Minibinder variants against a Vibrio KfrA domain protein

An asparagine interrupts a run of leucines along one helix of the target, a KfrA N-terminal DNA-binding domain-containing protein from Vibrio. The binder is a 94-residue, three-helix miniprotein. All structures and outcomes here are computed rather than measured, with each predicted complex judged at its interface.

Target sequence: MKTAKPTAEQRLHEALNRLINGEPTKVKSKGQLTLNKINKEAGLGHSYIHKFPRLIEEATPIIEKYNQDRKLLLNNYLNIKEVELSELEKLRIEVNRERDLKDKYRNQKEDLEIKLKKLESLNNTLMYRVFELQNDINSSVTYMLENKV

Starting binder: MTLAQIERALQSGSDESDIAGTLAVLAELAEDLIDDLEDLIEDIRYRIRRGDIDDDDRRELQDLLRRAQQIQENARQTERAARQSIREARRRAR

Predicted structure:
């Protein structure tokens, strides 16, 4: 009956709190907040957090707010430098919110496929932007050398 | 970057608009995609393990898992490319 160890659910709550405060002990403090990171920070086995649907339901708005605040700050930084990327972030937020409305009519396979295709499209756009900036770096070097001659 | 680190970067007056700053944000977004894909991969693995699906559904989930893992590797390549380019861009901004 007596226990000195926190329950798995308590460990998940404490892991979430540490991550929100930027003080994780087992995972990287960088990046967005995810269920997988909470699970790993709690020190639990693969996908163990999925055994607690009520905890997931409670944590979801906290996760979304943390990630939304983070993304908005990243987007604000880019608004000084690049408007195009803000449109990508808006699309990403919209995709995540609209999935809940479609779960009514189909199994989760179609929703997973849609999310995967959107994530692939986002990565393709990011890689294209990286490539463009690499070309800008290279063009700057070439242009400067030609002007000095 | 954590939420706190982003806030400090904005407050430090990183007004130097340049390619390195944009690449740093692109690298952060690519890392976020890697994390999103990891969550998706674990969700797919969980559904495969539940055992309440037929063979056709399992095969489709296994195919989706392979595709998700490949796209995650592509996102890692995006992050690496962005971070490698940051050092070059910072040298030229000095």
């Amino acid at each position: 009956m007596k226990t000195a160890k926190p329950t798995a659910e308590q460990r998940l709550h404490e892991a979430l709190n540490r991550l929100i405060n930027g003080e994780p002990t087992k995972v990287k403090s960088k990046g967005q907040l995810t269920l997988n990171k909470i699970n790993k920070e709690a020190g639990l086995g693969h996908s163990y957090i999925h055994k607690f649907p009520r905890l997931i339901e409670e944590a979801t708005p906290i996760i979304e707010k943390y990630n939304q605040d983070r993304k908005l700050l990243l987007n604000n930084y880019l608004n000084i430098k690049e408007v195009e990327l803000s449109e990508l972030e808006k699309l990403r937020i919209e995709v995540n919110r609209e999935r809940d409305l479609k779960d009514k009519y189909r199994n989760q396979k179609e929703d997973l496929e849609i999310k995967l295709k959107k994530l692939e499209s986002l990565n393709n756009t990011l890689m294209y932007r990286v490539f463009e900036l690499q070309n800008d770096i290279n063009s700057s070097v070439t242009y400067m050398l030609e002007n000095k001659v | 970057m954590t939420l706190a680190q982003i806030e400090r970067a904005l407050q430090s007056g990183s007004d130097e608009s340049d390619i390195a700053g944009t690449l740093a944000v692109l690298a952060e977004l690519a890392e976020d995609l890697i994390d999103d894909l990891e969550d998706l991969i674990e969700d797919i693995r969980y559904r495969i393990r539940r055992g309440d699906i037929d063979d056709d559904d399992r095969r489709e989930l296994q195919d989706l898992l392979r595709r998700a893992q490949q796209i995650q590797e592509n996102a890692r390549q995006t992050e690496r490319a962005a971070r490698q380019s940051i050092r070059e861009a910072r040298r030229r901004a000095r």

Each variant is made from the baseline, the best design so far. Mutations are always in the binder.

1. Relative to the starting design, would Arg47Tyr/Arg92Leu be expected to raise or lower binding? Prediction: Neither; binding likely stays the same. Tyr47 keeps the arginine's packing on target Gln108 and Leu112 and adds a hydrogen bond to Gln108. Leu92 gives up a hydrogen bond to the backbone of target Ile137 but packs on Ile137 and Val141. The exchanges may cancel, and the baseline stands.

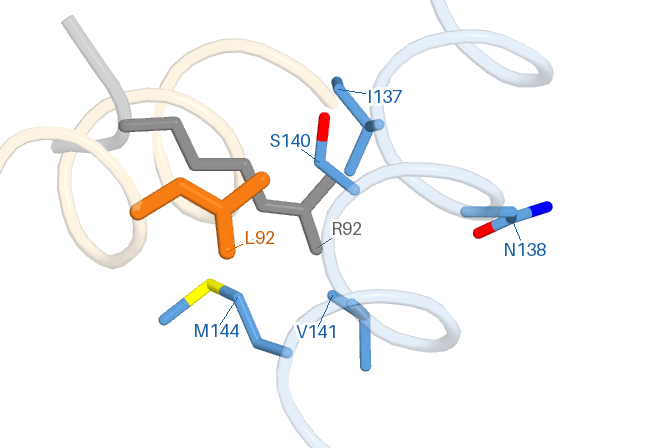
Arg92Leu beside target Ile137 and Val141, with the old side chain gray, the new one orange and target residues blue. In every panel, a dashed line is a polar contact in that particular model; a bond that most other predictions lack is treated as absent in the text.

2. Is the Glu7Leu/Leu33Glu variant predicted to retain less affinity than the baseline? Prediction: Yes, it retains less. Position 7, in the first helix, touches target Leu73 either way. In the second helix, Glu33 loses the leucine's contact with target Asn123 and sets a charge against Leu119 and Leu122, a plausible cost on so oily a surface.

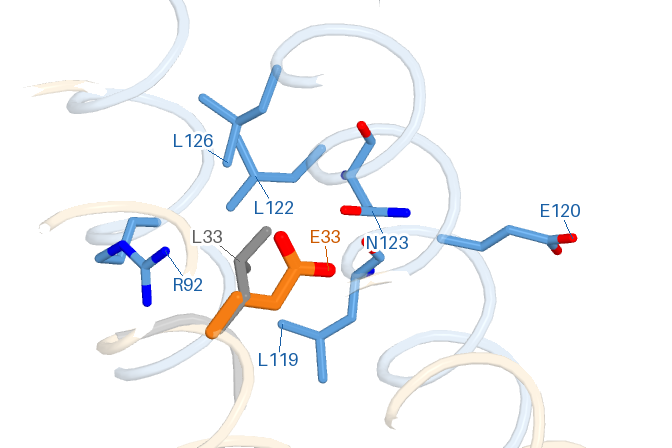
Leu33Glu near target Leu119, Leu122 and Asn123.

3. If Thr22Ile/Leu37Met/Arg67Tyr went into the binder, would the modelled complex be more or less stable? Prediction: About equally stable. Ile22 keeps target Leu133 but loses Leu78, while Met37 takes over the packing on target Leu119. Tyr67 trades a salt bridge with target Glu113 for a hydrogen bond to Glu120, apparently an even exchange.

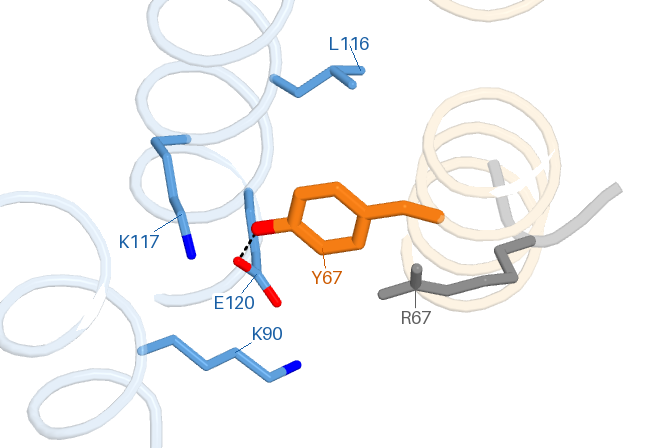
Arg67Tyr near target Leu116 and Glu120, with the old binder laid onto the new pose.

4. Is Asp35Tyr/Asp43Ile/Thr78Ile worth synthesizing for tighter binding? Prediction: No, it probably binds worse. Tyr35 replaces a salt bridge to target Lys37 with packing on Gln32 and Thr34. Position 43 only grazes target Leu112 either way. In the third helix, Ile78 still packs on target Leu126 and Met127 but cannot supply threonine's hydrogen bond to Asn123. Either lost polar contact could matter.

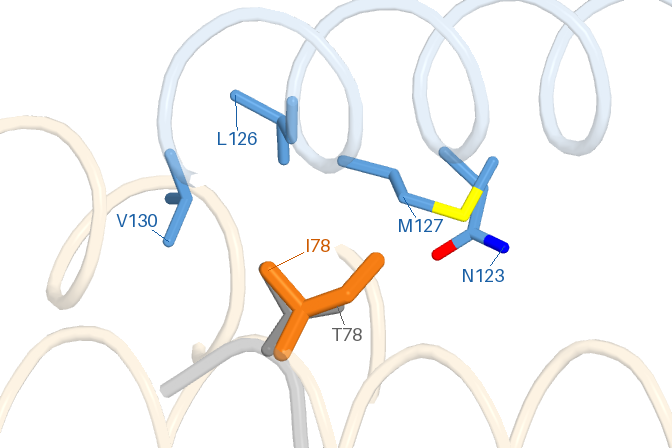
Thr78Ile near target Asn123, Leu126 and Met127.

5. Would Leu33Gln/Thr78Ile/Arg92Ile be expected to raise or lower binding? Prediction: Lower it, most likely. Gln33 hydrogen-bonds to the backbone of target Leu119, but puts a polar group among leucines. Ile78 again drops the hydrogen bond to target Asn123, and Ile92 swaps its bond to the target's Ile137 backbone for packing on Val141. The mutations at 33 and 78 both echo earlier setbacks, though neither is isolated.

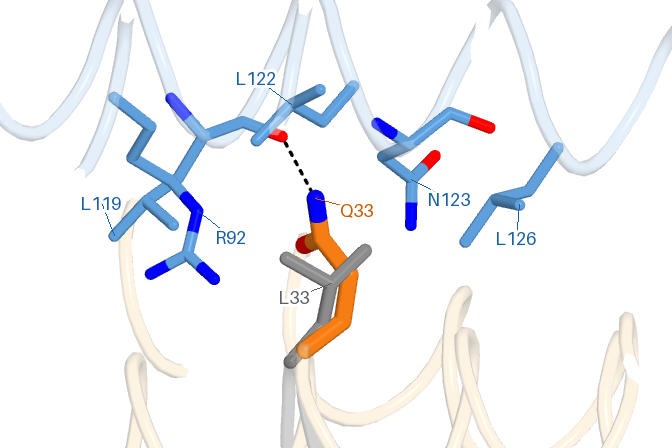
Leu33Gln near target Leu119, Leu122 and Asn123.

6. Is Asn74Ser/Thr78Val predicted to retain less affinity than the baseline? Prediction: No, it holds more. Val78 keeps threonine's shape and its packing on target Leu126 and Met127. The hydrogen bond to target Asn123 passes to Ser74, where asparagine made only glancing contact. The pair seems to divide the work, with a hydroxyl facing the amide and a hydrocarbon facing the oily patch. This becomes the baseline.

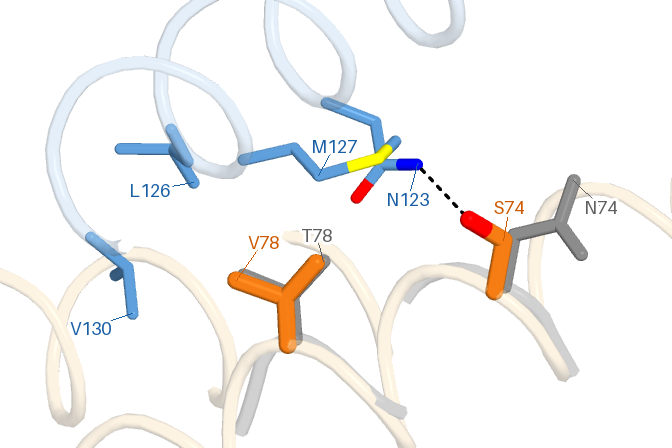
Asn74Ser/Thr78Val near target Asn123, Leu126 and Met127.

7. With Ser17Gly/Glu28Gln/Asp32His, would the modelled complex be more or less stable? Prediction: About equally stable. Loop position 17 has no lasting target contact before or after. Removing the acids at 28 and 32 ends their salt bridges to target Arg70, and that of Asp32 to Lys71. The binder shifts, and its Asp54 and Asp57 pair with target Lys102, perhaps compensating.

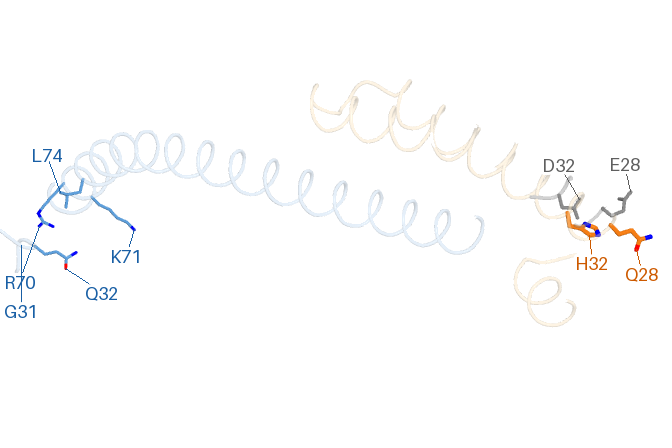
Glu28Gln/Asp32His near target Gln32, Arg70 and Lys71.

8. Is Leu3Ile/Leu26Arg/Tyr46His worth synthesizing for tighter binding? Prediction: No, it probably binds far worse. In the baseline, Leu3 packs on target Tyr66, Arg70 and Leu73, Leu26 on Arg129 and Val130, and Tyr46 on Ser47 and His50. The variant cannot be placed reliably, so its contacts are unknown. Repulsion between Arg26 and target Arg129 is one possible cause.

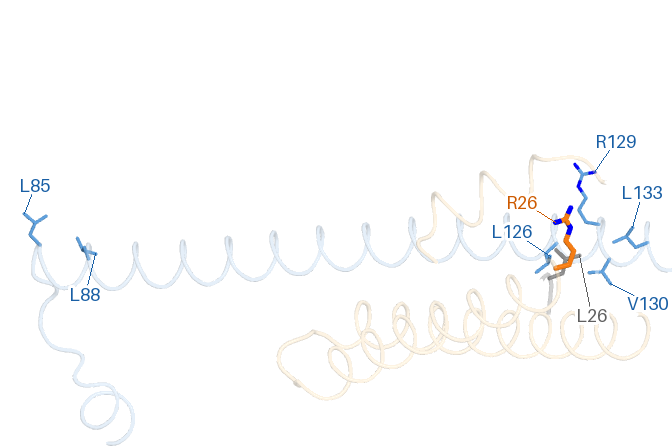
Leu26Arg near target Leu126, Arg129 and Val130.

9. Would Ala68Tyr/Ser85Asn be expected to raise or lower binding? Prediction: Lower it sharply, most likely. Ala68 sits against target Leu116. Tyr68 adds hydrogen bonds to the target backbone at Leu112 and Leu116, but binder Leu40 and Leu64 lose their packing on Leu116, suggesting that the ring crowds them out. Asn85 also forfeits serine's hydrogen bond to target Gln134.

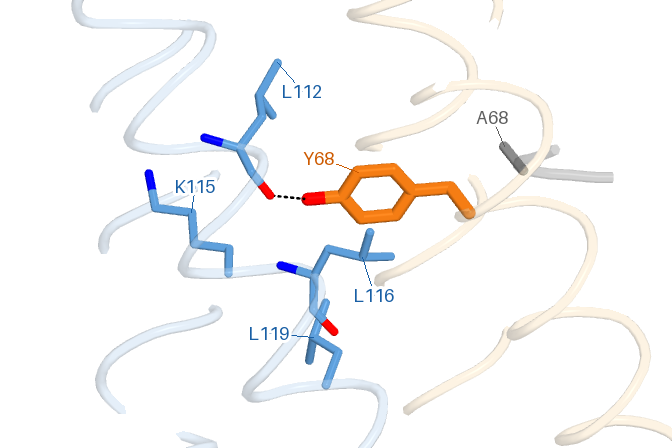
Ala68Tyr near target Leu112, Leu116 and Leu119.

10. Is Leu33Ile/Glu60Ser predicted to retain less affinity than the baseline? Prediction: No, it retains about the same. Ile33 stays aliphatic and on the target's leucine stripe, exchanging Leu119 for Leu126. Ser60 gives up the salt bridge to target Lys109, which therefore looks dispensable here.

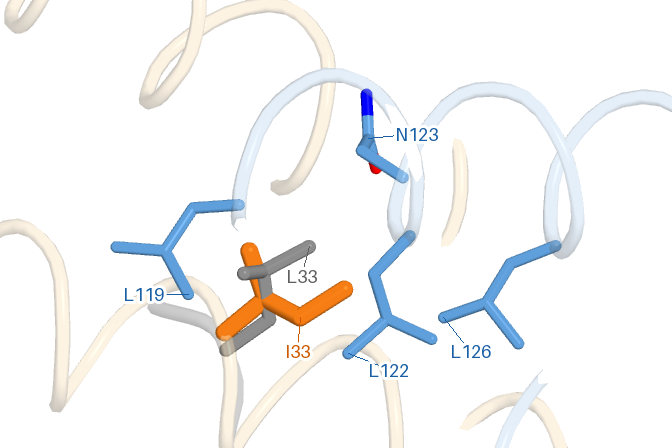
Leu33Ile near target Leu119, Leu122, Asn123 and Leu126.

11. With Leu26Phe/Asp35Arg/Ala81Tyr, would the modelled complex be more or less stable? Prediction: About equally stable. Phe26 extends its packing to target Leu126 and Leu133, and Tyr81 covers target Val130 and Gln134, which alanine hardly reached. Arg35 loses the salt bridge to target Lys37. The binder shifts, its first helix moving from target Leu73 and Leu74 toward Leu122, with no net benefit.

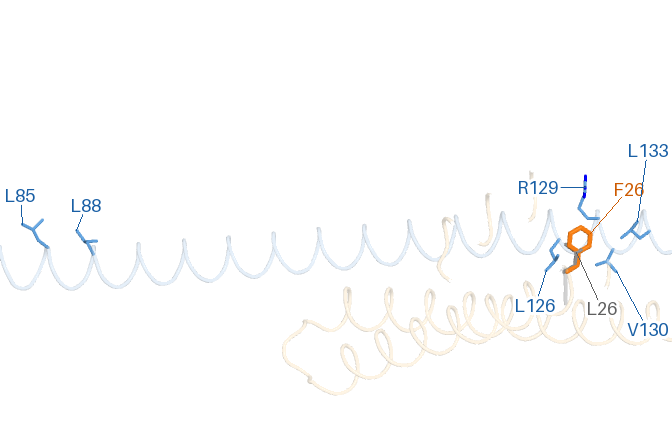
Leu26Phe near target Leu126, Arg129, Val130 and Leu133.

12. Is Leu26Ala/Arg47Ile/Asp57Gln worth synthesizing for tighter binding? Prediction: Yes, likely worth it. Ala26 withdraws from target Arg129 and only brushes Val130. Ile47 packs on target Gln108, without arginine's hydrogen bond or its contact with Leu112. Gln57 leaves the salt bridge with target Lys109 to pack and form a backbone hydrogen bond with Tyr105, to which binder Glu60 now bonds too. Engaging this tyrosine may explain the gain, though the mutations come together. This becomes the baseline.

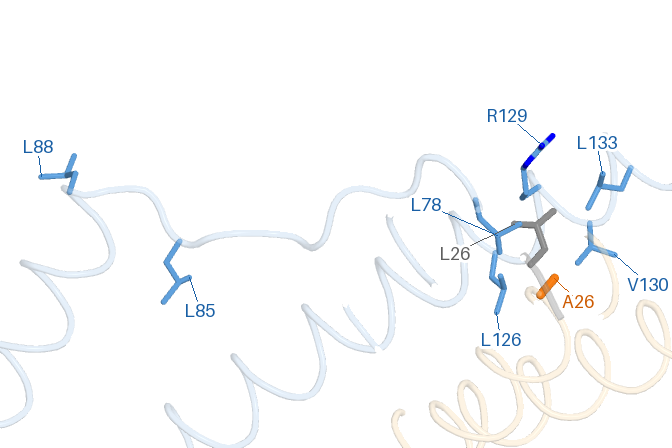
Leu26Ala near target Leu78, Leu126, Arg129 and Val130.

13. Would Gln11Asp/Ile71Thr be expected to raise or lower binding? Prediction: Neither; binding likely stays the same. Position 11 goes from no lasting contact to grazing target Arg129. The smaller, polar Thr71 lets go of target Leu116, keeps Glu120 and meets Asn123. The binder shifts and its Arg67 pairs with target Glu113, possibly offsetting the lost packing.

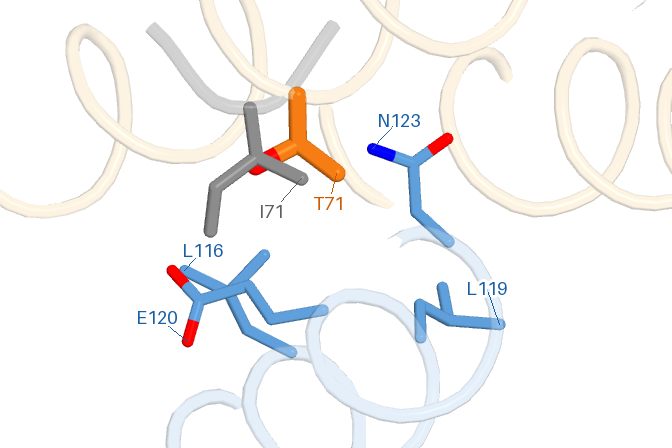
Ile71Thr near target Leu116, Glu120 and Asn123.

14. Is Asp32Glu/Glu60Ser/Ala68Leu predicted to retain less affinity than the baseline? Prediction: Yes, much less. Glu32 loses aspartate's salt bridge to target Arg70, Ser60 hydrogen-bonds to target Lys109 instead of Tyr105, and the binder shifts. Leu68 still touches target Leu116. Earlier variants tolerate changes at 32 and 60, so bulk at 68 is again a suspect, although the lost bond to Tyr105 may contribute.

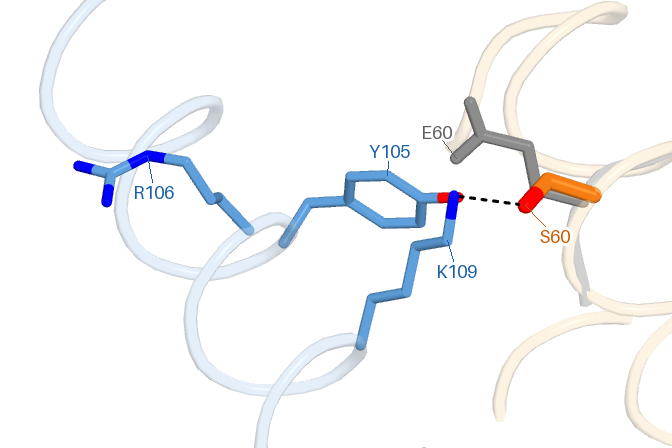
Glu60Ser near target Tyr105, Arg106 and Lys109.

15. With Ile6Val/Asp36Gln/Ile71Thr, would the modelled complex be more or less stable? Prediction: About equally stable. The shorter Val6 loses target Leu73 and Leu74, while Gln36 keeps the contact with target Leu119. Thr71 again trades target Leu116 for Asn123, and the salt bridge from binder Arg67 to target Glu113 reappears, perhaps balancing the losses.

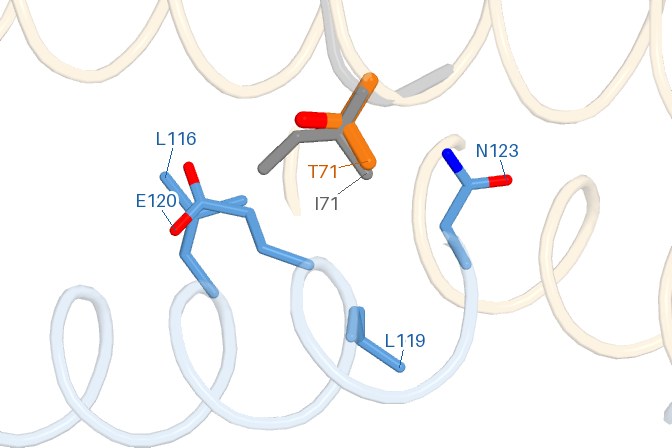
Ile71Thr near target Leu116, Glu120 and Asn123, with the old binder laid onto the new pose.

16. Is Leu10Met/Ala26Arg/Leu33Phe worth synthesizing for tighter binding? Prediction: No, it probably binds far worse. No trustworthy placement emerges to compare with Leu10 on target Leu73 and Tyr77, or Leu33 on target Leu119, Leu122 and Asn123. Arginine replaces the lightly engaged Ala26 and again accompanies a collapse, suggesting that positive charge near target Arg129 is unwelcome. The Phe33 ring may also fit poorly.

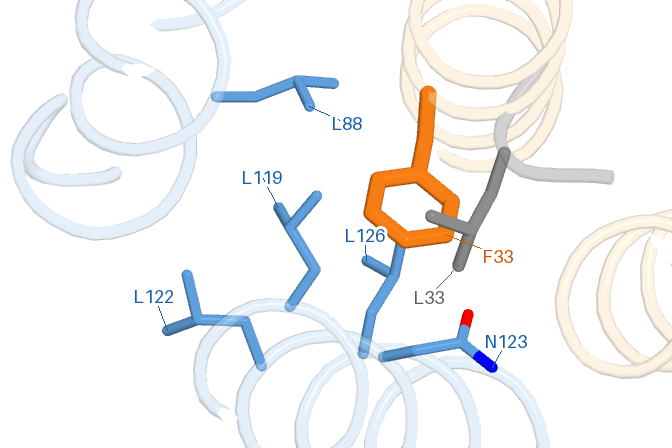
Leu33Phe near target Leu119, Leu122, Asn123 and Leu126.

17. Would Leu3Met/Ile47Tyr/Ala82Leu be expected to raise or lower binding? Prediction: Lower it sharply, most likely. Met3 loses leucine's hold on target Tyr66, Asp69, Arg70 and Leu73. Tyr47, tolerated earlier, adds packing on target Leu112. Leu82 presses on target Val130, which alanine only skimmed, while binder Ile19 and Ala89 lose target Asp136 and Ile137, respectively. The lost anchor at 3 or crowding at 82 could be responsible.

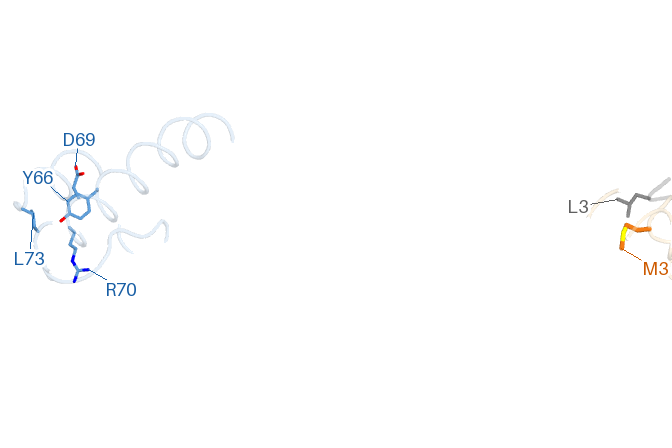
Leu3Met near target Tyr66, Asp69, Arg70 and Leu73.

18. Is Ala26Ile/Gln57Gly/Ile71Thr predicted to retain less affinity than the baseline? Prediction: No, it retains about the same. Ile26 packs on target Leu78, Leu126, Arg129 and Val130, while Gly57 loses target Tyr105. Thr71 once more exchanges target Leu116 for Asn123. Added packing at 26 may offset the loss at 57, so a small residue at 26 does not appear essential.

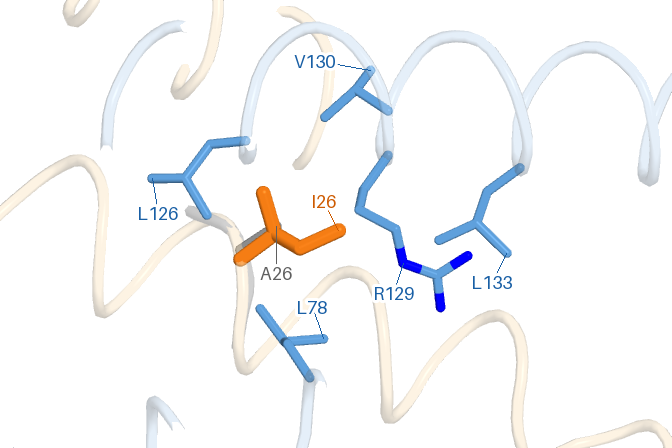
Ala26Ile near target Leu78, Leu126, Arg129 and Val130.

The best predicted design is variant 12, which carries Leu26Ala/Arg47Ile/Asp57Gln/Asn74Ser/Thr78Val. It ranks above the starting design, and its interface is modelled with confidence.

Final binder: MTLAQIERALQSGSDESDIAGTLAVAAELAEDLIDDLEDLIEDIRYIIRRGDIDDDQRRELQDLLRRAQQIQESARQVERAARQSIREARRRAR

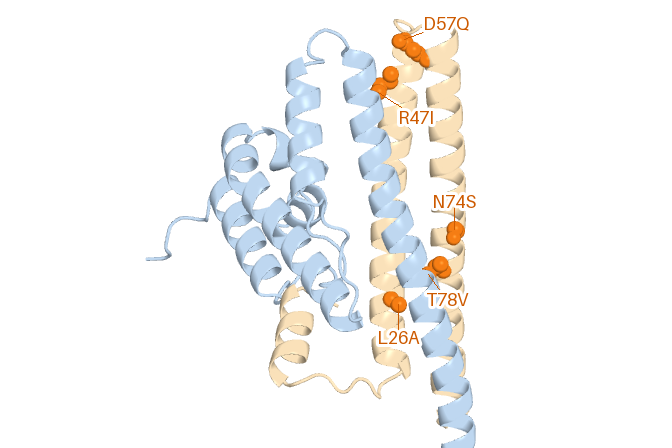
The final complex, with the target pale blue, the binder pale orange and side chains that differ from the start as orange spheres.

The predictions favor a binder that lays aliphatic side chains along the target's helices. Binder Leu3, Leu10 and Val25 cover the patch from target Tyr66 to Leu78. Binder Leu33, Leu37, Leu40, Leu64 and Ala68 line the target's stripe of Leu112, Leu116, Leu119 and Leu122. Position 33 appears to suit leucine or isoleucine, and position 26 accepts nonpolar residues of varied size.

Among polar contacts, the predictions favor Ser74 bonded to target Asn123 with Val78 on the neighboring Leu126 and Met127, and Gln57 and Glu60 engaging target Tyr105. Salt bridges to target Arg70, Lys109 and Glu113 look exchangeable, and position 71 tolerates threonine.

The predictions argue against arginine at 26, bulk at 68, polar or aromatic residues at 33, isoleucine at 78 without a replacement partner for target Asn123, and the substitutions tried for Leu3. Every variant combines mutations, so these preferences are inferences from recurring patterns.